The binder, a nanobody, covered a largely helical surface of an HxlR family transcriptional regulator from Methanobacteriaceae, where charged side chains lay among leucines and aromatic residues, with loops alongside. Every structure and every effect on binding described here was predicted by computation rather than measured.

Target sequence: MKKIKDYDDNCPIDDTLKLISKKWVIFIIRDIFLGKKQFSEFLEEKTLSNRVLTDTLKFMEDNDLITKQVFENDIKTEYSLTQKGFNLNKILYNMLEYGINEVNSGNLSEKQKEELLNEYETLFKIND

Starting nanobody: QVQLVESGGGLVQPGGSLRLSCAASGFTFRAYGMNWVRQPPGKGLEWVSGISVALKFKVYADSVEGRFTIIRDNDKKMVYLQMTSLKTEDTAVYYCAKDKFIGYLGGGKNLDHEGQGTQVTVSS

Here is the predicted structure of the unmutated complex.
Amino acid sequence: MKKIKDYDDNCPIDDTLKLISKKWVIFIIRDIFLGKKQFSEFLEEKTLSNRVLTDTLKFMEDNDLITKQVFENDIKTEYSLTQKGFNLNKILYNMLEYGINEVNSGNLSEKQKEELLNEYETLFKIND
Amino acid sequence: QVQLVESGGGLVQPGGSLRLSCAASGFTFRAYGMNWVRQPPGKGLEWVSGISVALKFKVYADSVEGRFTIIRDNDKKMVYLQMTSLKTEDTAVYYCAKDKFIGYLGGGKNLDHEGQGTQVTVSS
Repeated sequence: MKKIKDYDDNCPIDDTLKLISKKWVIFIIRDIFLGKKQFSEFLEEKTLSNRVLTDTLKFMEDNDLITKQVFENDIKTEYSLTQKGFNLNKILYNMLEYGINEVNSGNLSEKQKEELLNEYETLFKIND
Repeated sequence: QVQLVESGGGLVQPGGSLRLSCAASGFTFRAYGMNWVRQPPGKGLEWVSGISVALKFKVYADSVEGRFTIIRDNDKKMVYLQMTSLKTEDTAVYYCAKDKFIGYLGGGKNLDHEGQGTQVTVSS
């Protein structure tokens, strides 16, 4: 028999928010879809410290959003999405679509908005 | 640090063709939109063309559409501007520019431009 208190405890939207509300998580997911793989690349155009990025990547790894591969011969580490991390692609796309259509009036025509959104459907693998 | 180095300018007759090159370094090239801007003699900067990260979305200023083609090569970190049917009003210093925002082309408003540019002179 289900307990009455579960309305606060098990909301699936809240479970998702606990992952993507941590600052930078959704932006790092975006960056990986756009082809960034290495620590230094994730720092580009962001106001975050090395320590914050380190903590964020650790959090993402611990929550099975990303995995890392160490290339000992080249002394480099590359990050890629797990399937769980990849599956944030539709959320990422819908956040972008809302931002373009509802928040950022920009200087784009309706035709340019449509073309840009079509590009992001491809980049974020929405219809794969 | 971001570096953009333009080349390929020169003197050409009206109706002629020219291909500009831009070598990029110091950033994750494939993750950003790329643009050409130009500065005609005695005038301010004028946006010419942009190309998205996926190579499918290309945008042109009305004055060059149909005559210019923007091309990018992510492997070589190069951007090109293929110019044909050149007119005297195309005379300018041409600069390559990186978007500041991943995946958003704001029509030339949020661009970095580095380097010295390359001079294109269209004259008889």

Residues are numbered sequentially along each chain, without an antibody numbering scheme. Each mutant was made from and compared with the parent, meaning the best design up to that point.

Phe57Leu gave a predicted gain in binding and became the parent. The binder's phenylalanine had rested against target Gln112 and Glu115; leucine kept Gln112 and exchanged the glutamate for Leu116. Pairing two hydrophobic side chains probably helped, although binder Ala31 lost its contact with target Lys36.

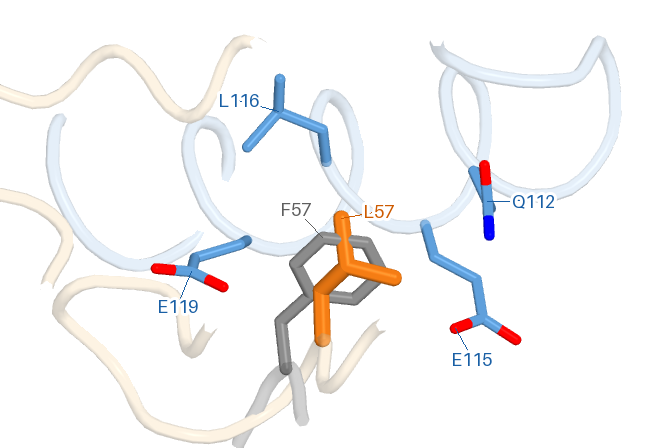
Phe57Leu, with the old side chain in gray, the new one in orange, and target Gln112, Glu115, Leu116 and Glu119 in blue. In every panel, a dashed line is a polar contact in that particular model; only those that persist from model to model count as bonds in the text.

Ile102Phe, Tyr104Pro and Gly108Asn together made a better predicted binder, and all three were carried forward. Residue 102 stayed against target Arg30 and Leu34 but traded Asp31 and Lys36 for Leu96 and Tyr120, plausibly better company for a nonpolar group. Pro104 only grazed target Leu108, and the backbone hydrogen bonds from binder residues 103 and 104 to Tyr120 disappeared. Binder residue 108 made no lasting contact in either form, while binder Lys100 gained one with target Glu45. No single substitution could be credited.

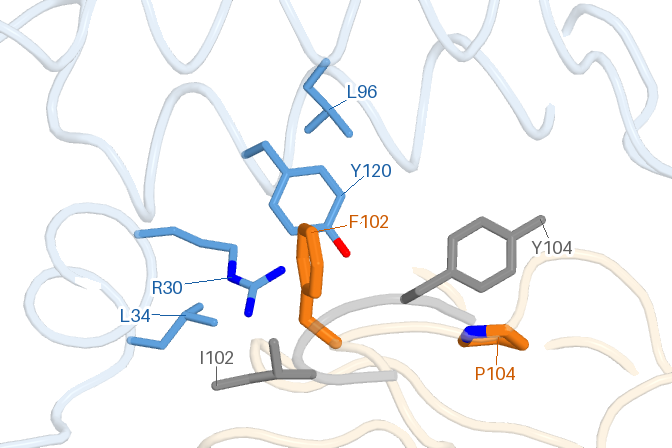
Ile102Phe and Tyr104Pro near target Arg30, Leu34, Leu96 and Tyr120, with the old binder laid onto the new pose.

Thr28His, Ala54Thr and Leu57Glu brought a large predicted loss. The nanobody shifted, and its Glu57 lay beside target Glu115, having given up leucine's contacts with Gln112 and Leu116. The side chain of binder residue 28 hydrogen-bonded to target Glu41 instead of Glu44, and Thr54 added a bond to target Glu119, which binder Lys56 no longer held. Repulsion between Glu57 and Glu115 was a likely contributor, though it was not tested alone.

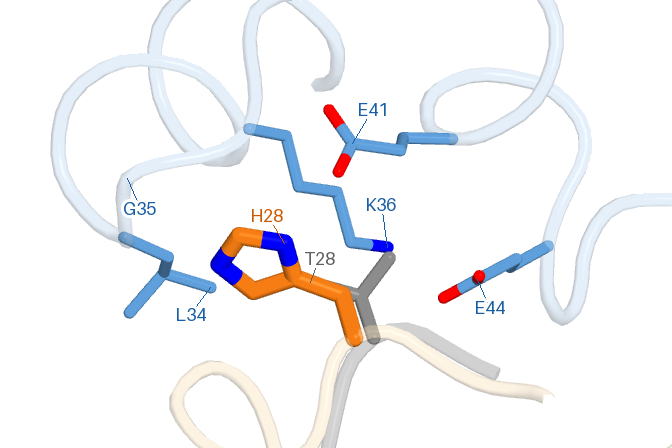
Thr28His with target Leu34, Gly35, Lys36, Glu41 and Glu44.

The mutant carrying Phe27Lys, Tyr32Glu and Gly106Ala was a far poorer predicted binder. It could not be placed reliably on the target. In the parent, Phe27 and Gly106 made only glancing contact, whereas Tyr32 hydrogen-bonded to target Lys36 and Glu44 and lay against Glu45. Replacing that ring with an acid next to two glutamates may have done the damage.

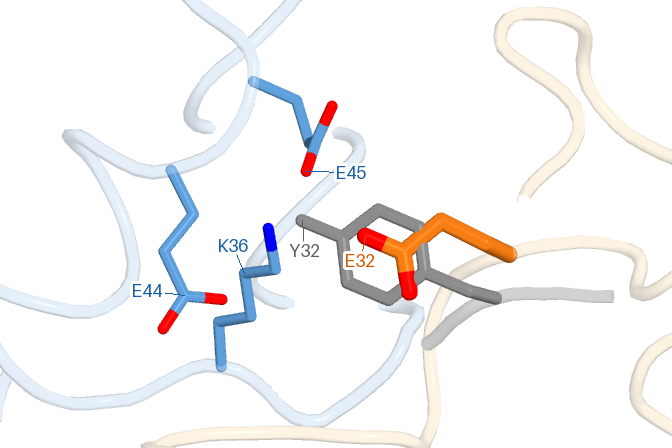
Tyr32Glu beside target Lys36, Glu44 and Glu45.

Leu55Val with Lys56Arg left predicted binding about the same, and the parent was kept. Either residue at binder position 55 just brushed target Glu119. Arg56 preserved the backbone hydrogen bond to Glu119 and leaned on target Asn118, but lacked lysine's bond to Thr122, apparently an even exchange.

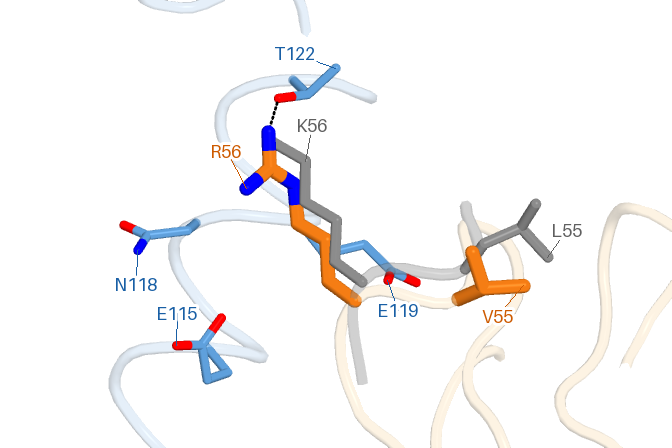
Lys56Arg and Leu55Val with target Glu115, Asn118, Glu119 and Thr122.

Combining Thr28His, Ala54Arg and Phe102Gly made no appreciable difference to the prediction. Gly102 gave up the ring's packing against target Arg30, Leu34, Leu96 and Tyr120. Meanwhile, binder His28 hydrogen-bonded to target Glu41 and the backbone of Leu34, and Arg54 reached target Thr122 while keeping its backbone bond to Glu119. These additions may have offset the missing ring. None of the substitutions was kept.

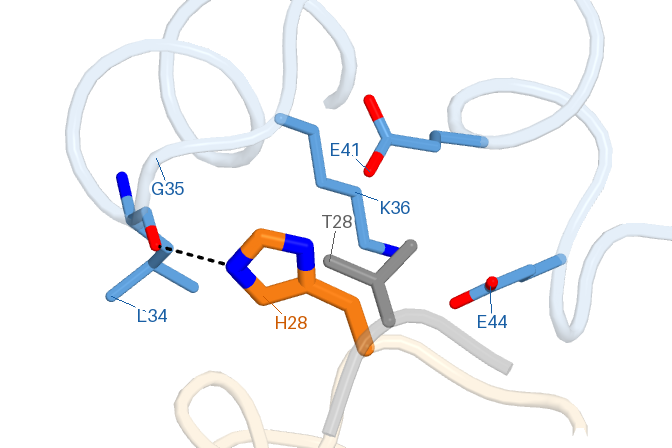
Thr28His among target Leu34, Gly35, Lys36, Glu41 and Glu44.

Arg30Ser and Phe102Leu produced a mutant predicted to be level with the parent, which stayed in place. Binder residue 30 hardly met target Leu34 before or after. Leu102 retained only target Tyr120 from phenylalanine's partners, suggesting that an aromatic ring was not essential there.

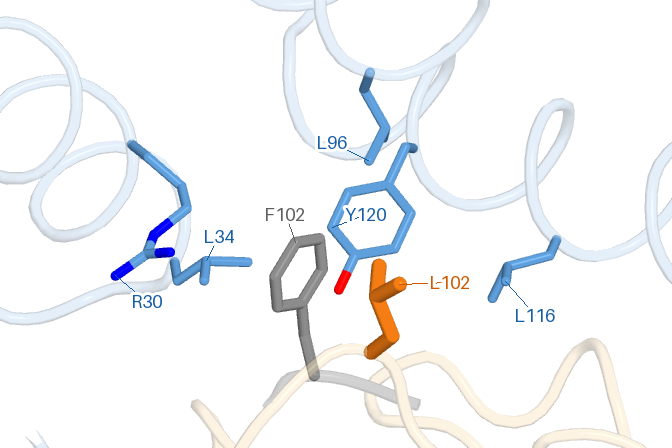
Phe102Leu with target Arg30, Leu34, Leu96, Leu116 and Tyr120.

Ala31Arg plus Ser52Gly caused a large predicted loss. No dependable binding arrangement emerged. The parent's Ala31 sat against target Lys36, where arginine would add bulk and a like charge, and its Ser52 gave target Glu119 a hydrogen bond that glycine, with no hydroxyl, would presumably forfeit. Either change could have been responsible.

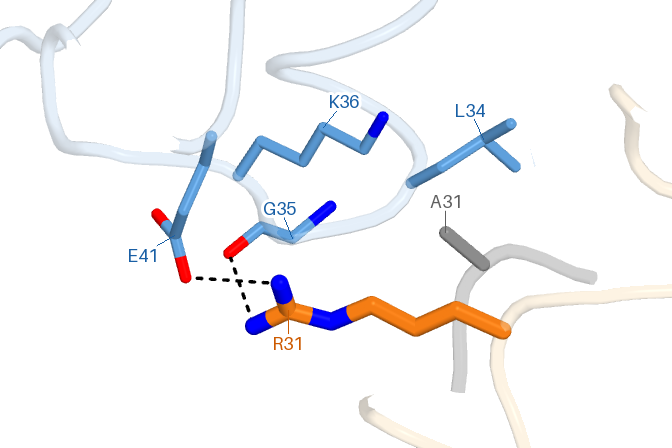
Ala31Arg near target Leu34, Gly35, Lys36 and Glu41.

With Ala31Lys and Gly103Ala, the nanobody was a much poorer predicted binder. Its position on the target was uncertain. A long, positive side chain had again replaced the alanine next to target Lys36, hinting at crowding or repulsion. However, binder Gly103, which only skimmed target Tyr120, might have allowed a loop shape that alanine resisted.

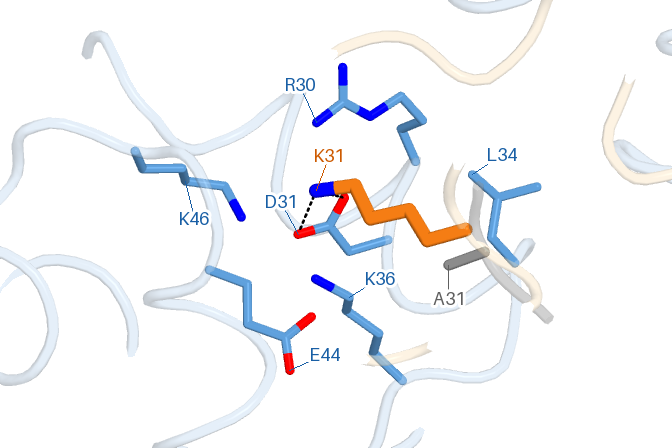
Ala31Lys with target Arg30, Asp31, Leu34, Lys36, Glu44 and Lys46.

Tyr32Lys and Leu105Gln led to a large predicted loss. The modelled complex was too uncertain to assign contacts. Lysine might seem suited to target Glu44 and Glu45, but it removed the ring and hydroxyl of binder Tyr32 and would also have faced target Lys36. Binder Leu105 had only light contact around target Asn107 and Leu108, so the tyrosine was the likelier cause.

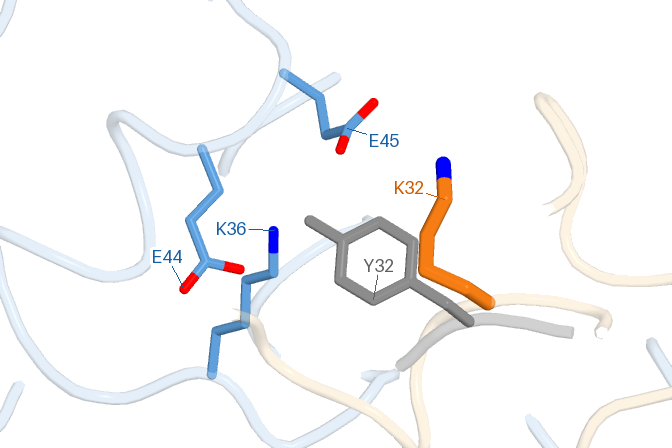
Tyr32Lys next to target Lys36, Glu44 and Glu45.

Tyr32Phe on its own yielded a poorer predicted binder. The ring still lay against target Lys36, Glu44 and Glu45, but the hydrogen bonds to Lys36 and Glu44 were gone. Because only a hydroxyl had been removed, this mutant pointed directly to the value of those bonds. New packing elsewhere, on target Glu119 and Leu123, did not compensate.

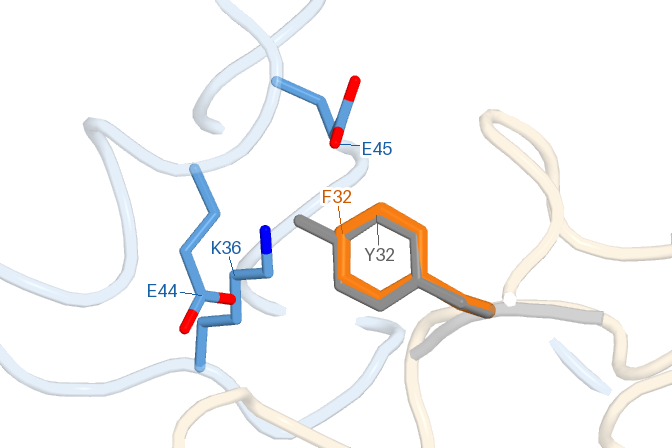
Tyr32Phe with target Lys36, Glu44 and Glu45.

For Thr28Tyr, Tyr32Gln and Leu57Thr, the result was a large predicted loss. The mutant found no convincing placement. Binder Thr28 and Tyr32 had both hydrogen-bonded to target Glu44, and Leu57 had rested on target Gln112 and Leu116. Two parts of the interface were thus altered at once, and their effects could not be separated.

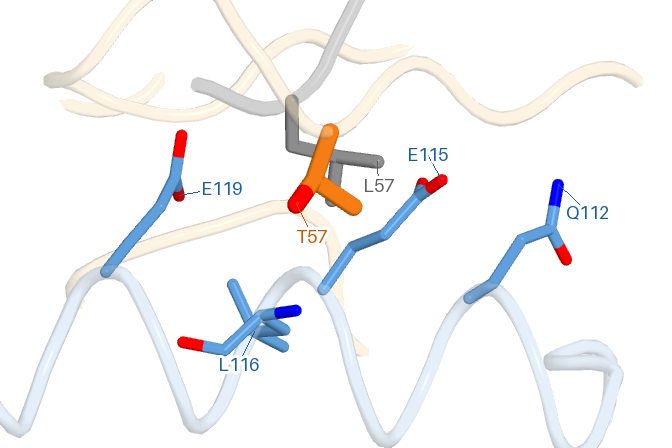
Leu57Thr near target Gln112, Glu115, Leu116 and Glu119.

Val53Tyr, Leu57Asn and Leu105Ile made a poorer predicted binder. Tyr53 added contact with target Leu34, and Ile105 settled against target Leu108 and Leu116, with a backbone hydrogen bond to Gln112. Asn57 left Gln112 and Leu116 to bond with target Glu119, while binder residues 53, 54 and 56 all lost their backbone bonds to that glutamate. The broken network probably outweighed the added packing.

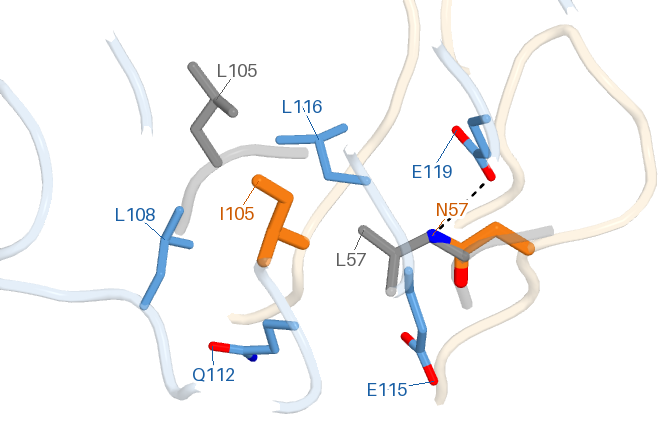
Leu57Asn and Leu105Ile with target Leu108, Gln112, Glu115, Leu116 and Glu119.

Lys56His and Leu105Met were roughly neutral in the prediction and were not retained. His56 reproduced lysine's backbone hydrogen bond to target Glu119 and its bond to Thr122, and also touched Asn118. Met105 made firmer contact with target Leu108, to no evident benefit.

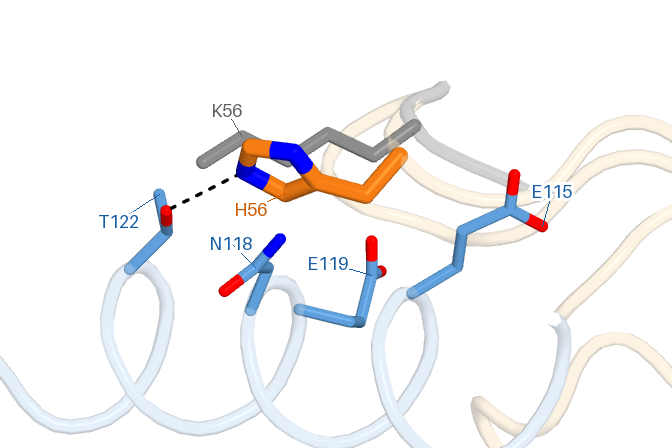
Lys56His beside target Glu115, Asn118, Glu119 and Thr122.

Phe27Glu paired with Tyr32Asp gave a far poorer predicted binder. Its contacts could not be modelled with confidence. Binder Phe27 had grazed target Glu44, and Tyr32 had lain against both Glu44 and Glu45, so the new acids probably added repulsion to the loss of tyrosine's hydrogen bonds.

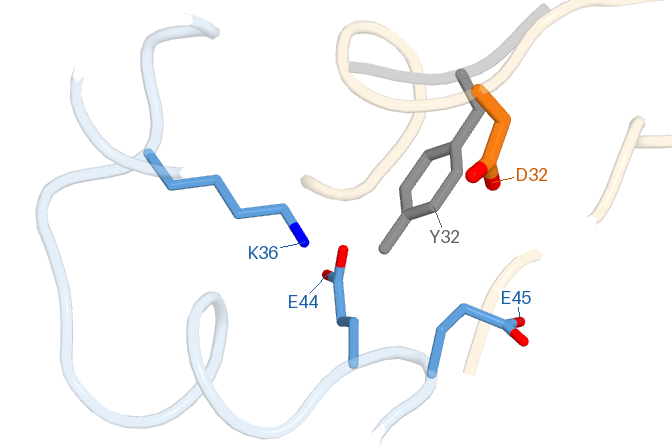
Tyr32Asp near target Lys36, Glu44 and Glu45, with the mutant laid onto the parent's pose.

Ala54Leu and Phe102Ile delivered a predicted gain, and this mutant became the parent. Leu54 kept the backbone hydrogen bond to target Glu119 and extended its packing from Glu119 and Leu123 to Thr122. Residue 102, an isoleucine once more, held target Leu34 and Tyr120 and exchanged Arg30 and Leu96 for Glu119, Leu123 and Phe124. Binder Phe101 took up contact with target Arg30, and Ala31 with target Leu34. The two aliphatic side chains may have fitted well together around Leu123, but neither was tried alone.

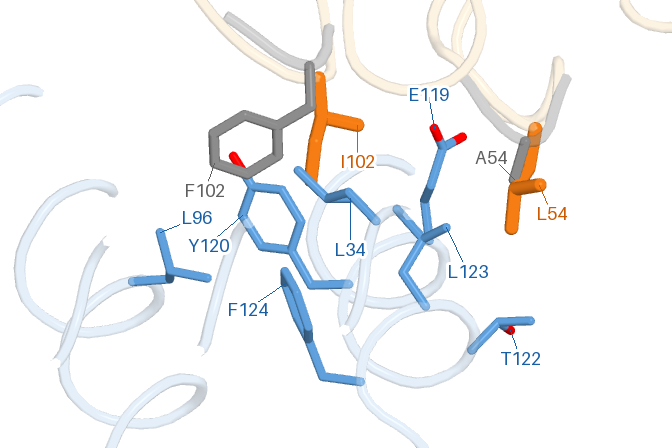
Phe102Ile and Ala54Leu with target Leu34, Leu96, Glu119, Tyr120, Thr122, Leu123 and Phe124.

Arg30Leu left predicted binding essentially unchanged and was not adopted. Both versions of this binder residue merely brushed target Leu34, consistent with a tolerant position at the rim of the interface.

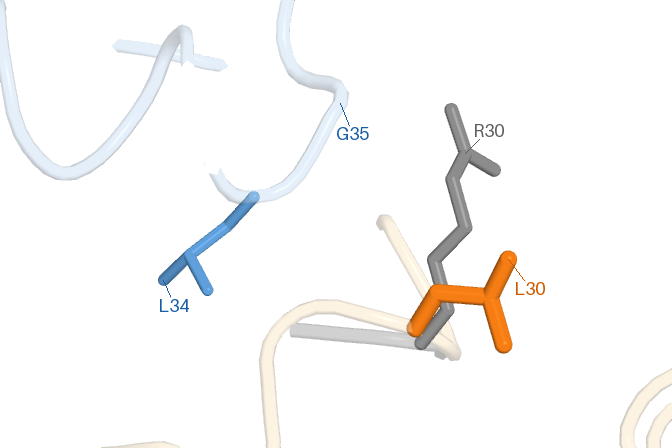
Binder Arg30Leu near target Leu34 and Gly35.

The best design overall was the Ala54Leu and Phe102Ile mutant. It differed from the start by Ala54Leu, Phe57Leu, Tyr104Pro and Gly108Asn and was a far better predicted binder, although its modelled interface was only moderately certain.

Final nanobody: QVQLVESGGGLVQPGGSLRLSCAASGFTFRAYGMNWVRQPPGKGLEWVSGISVLLKLKVYADSVEGRFTIIRDNDKKMVYLQMTSLKTEDTAVYYCAKDKFIGPLGGNKNLDHEGQGTQVTVSS

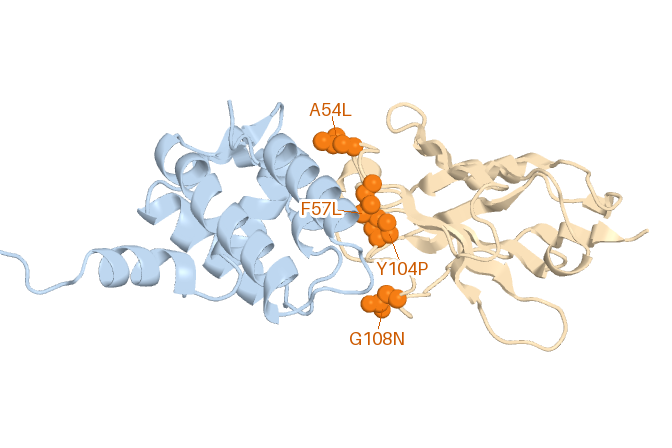
The whole final complex, with the target in pale blue, the binder in pale orange and the side chains that differ from the start as orange spheres.

The predictions favored a binder with two polar anchors and well-fitted hydrophobic packing. At target Lys36, Glu44 and Glu45, they called for tyrosine at binder position 32, hydroxyl included, supported by hydrogen bonds from Thr28 and a salt bridge from Lys98, with a small residue at 31. At target Glu119, they favored keeping the hydrogen bonds from binder Ser52 and the backbone of residues 53, 54 and 56. Packing was best served by leucine at binder position 57 against target Leu116, and by Leu54 together with Ile102 around target Leu34, Tyr120, Leu123 and Phe124. Binder positions 30, 55, 56 and 102 tolerated other side chains.

The changes to avoid, on these predictions, were any of the tested replacements for binder Tyr32 and, on the less direct evidence of combined substitutions, long positive side chains at 31, polar or acidic ones at 57, and anything that disturbed the hydrogen bonds to target Glu119.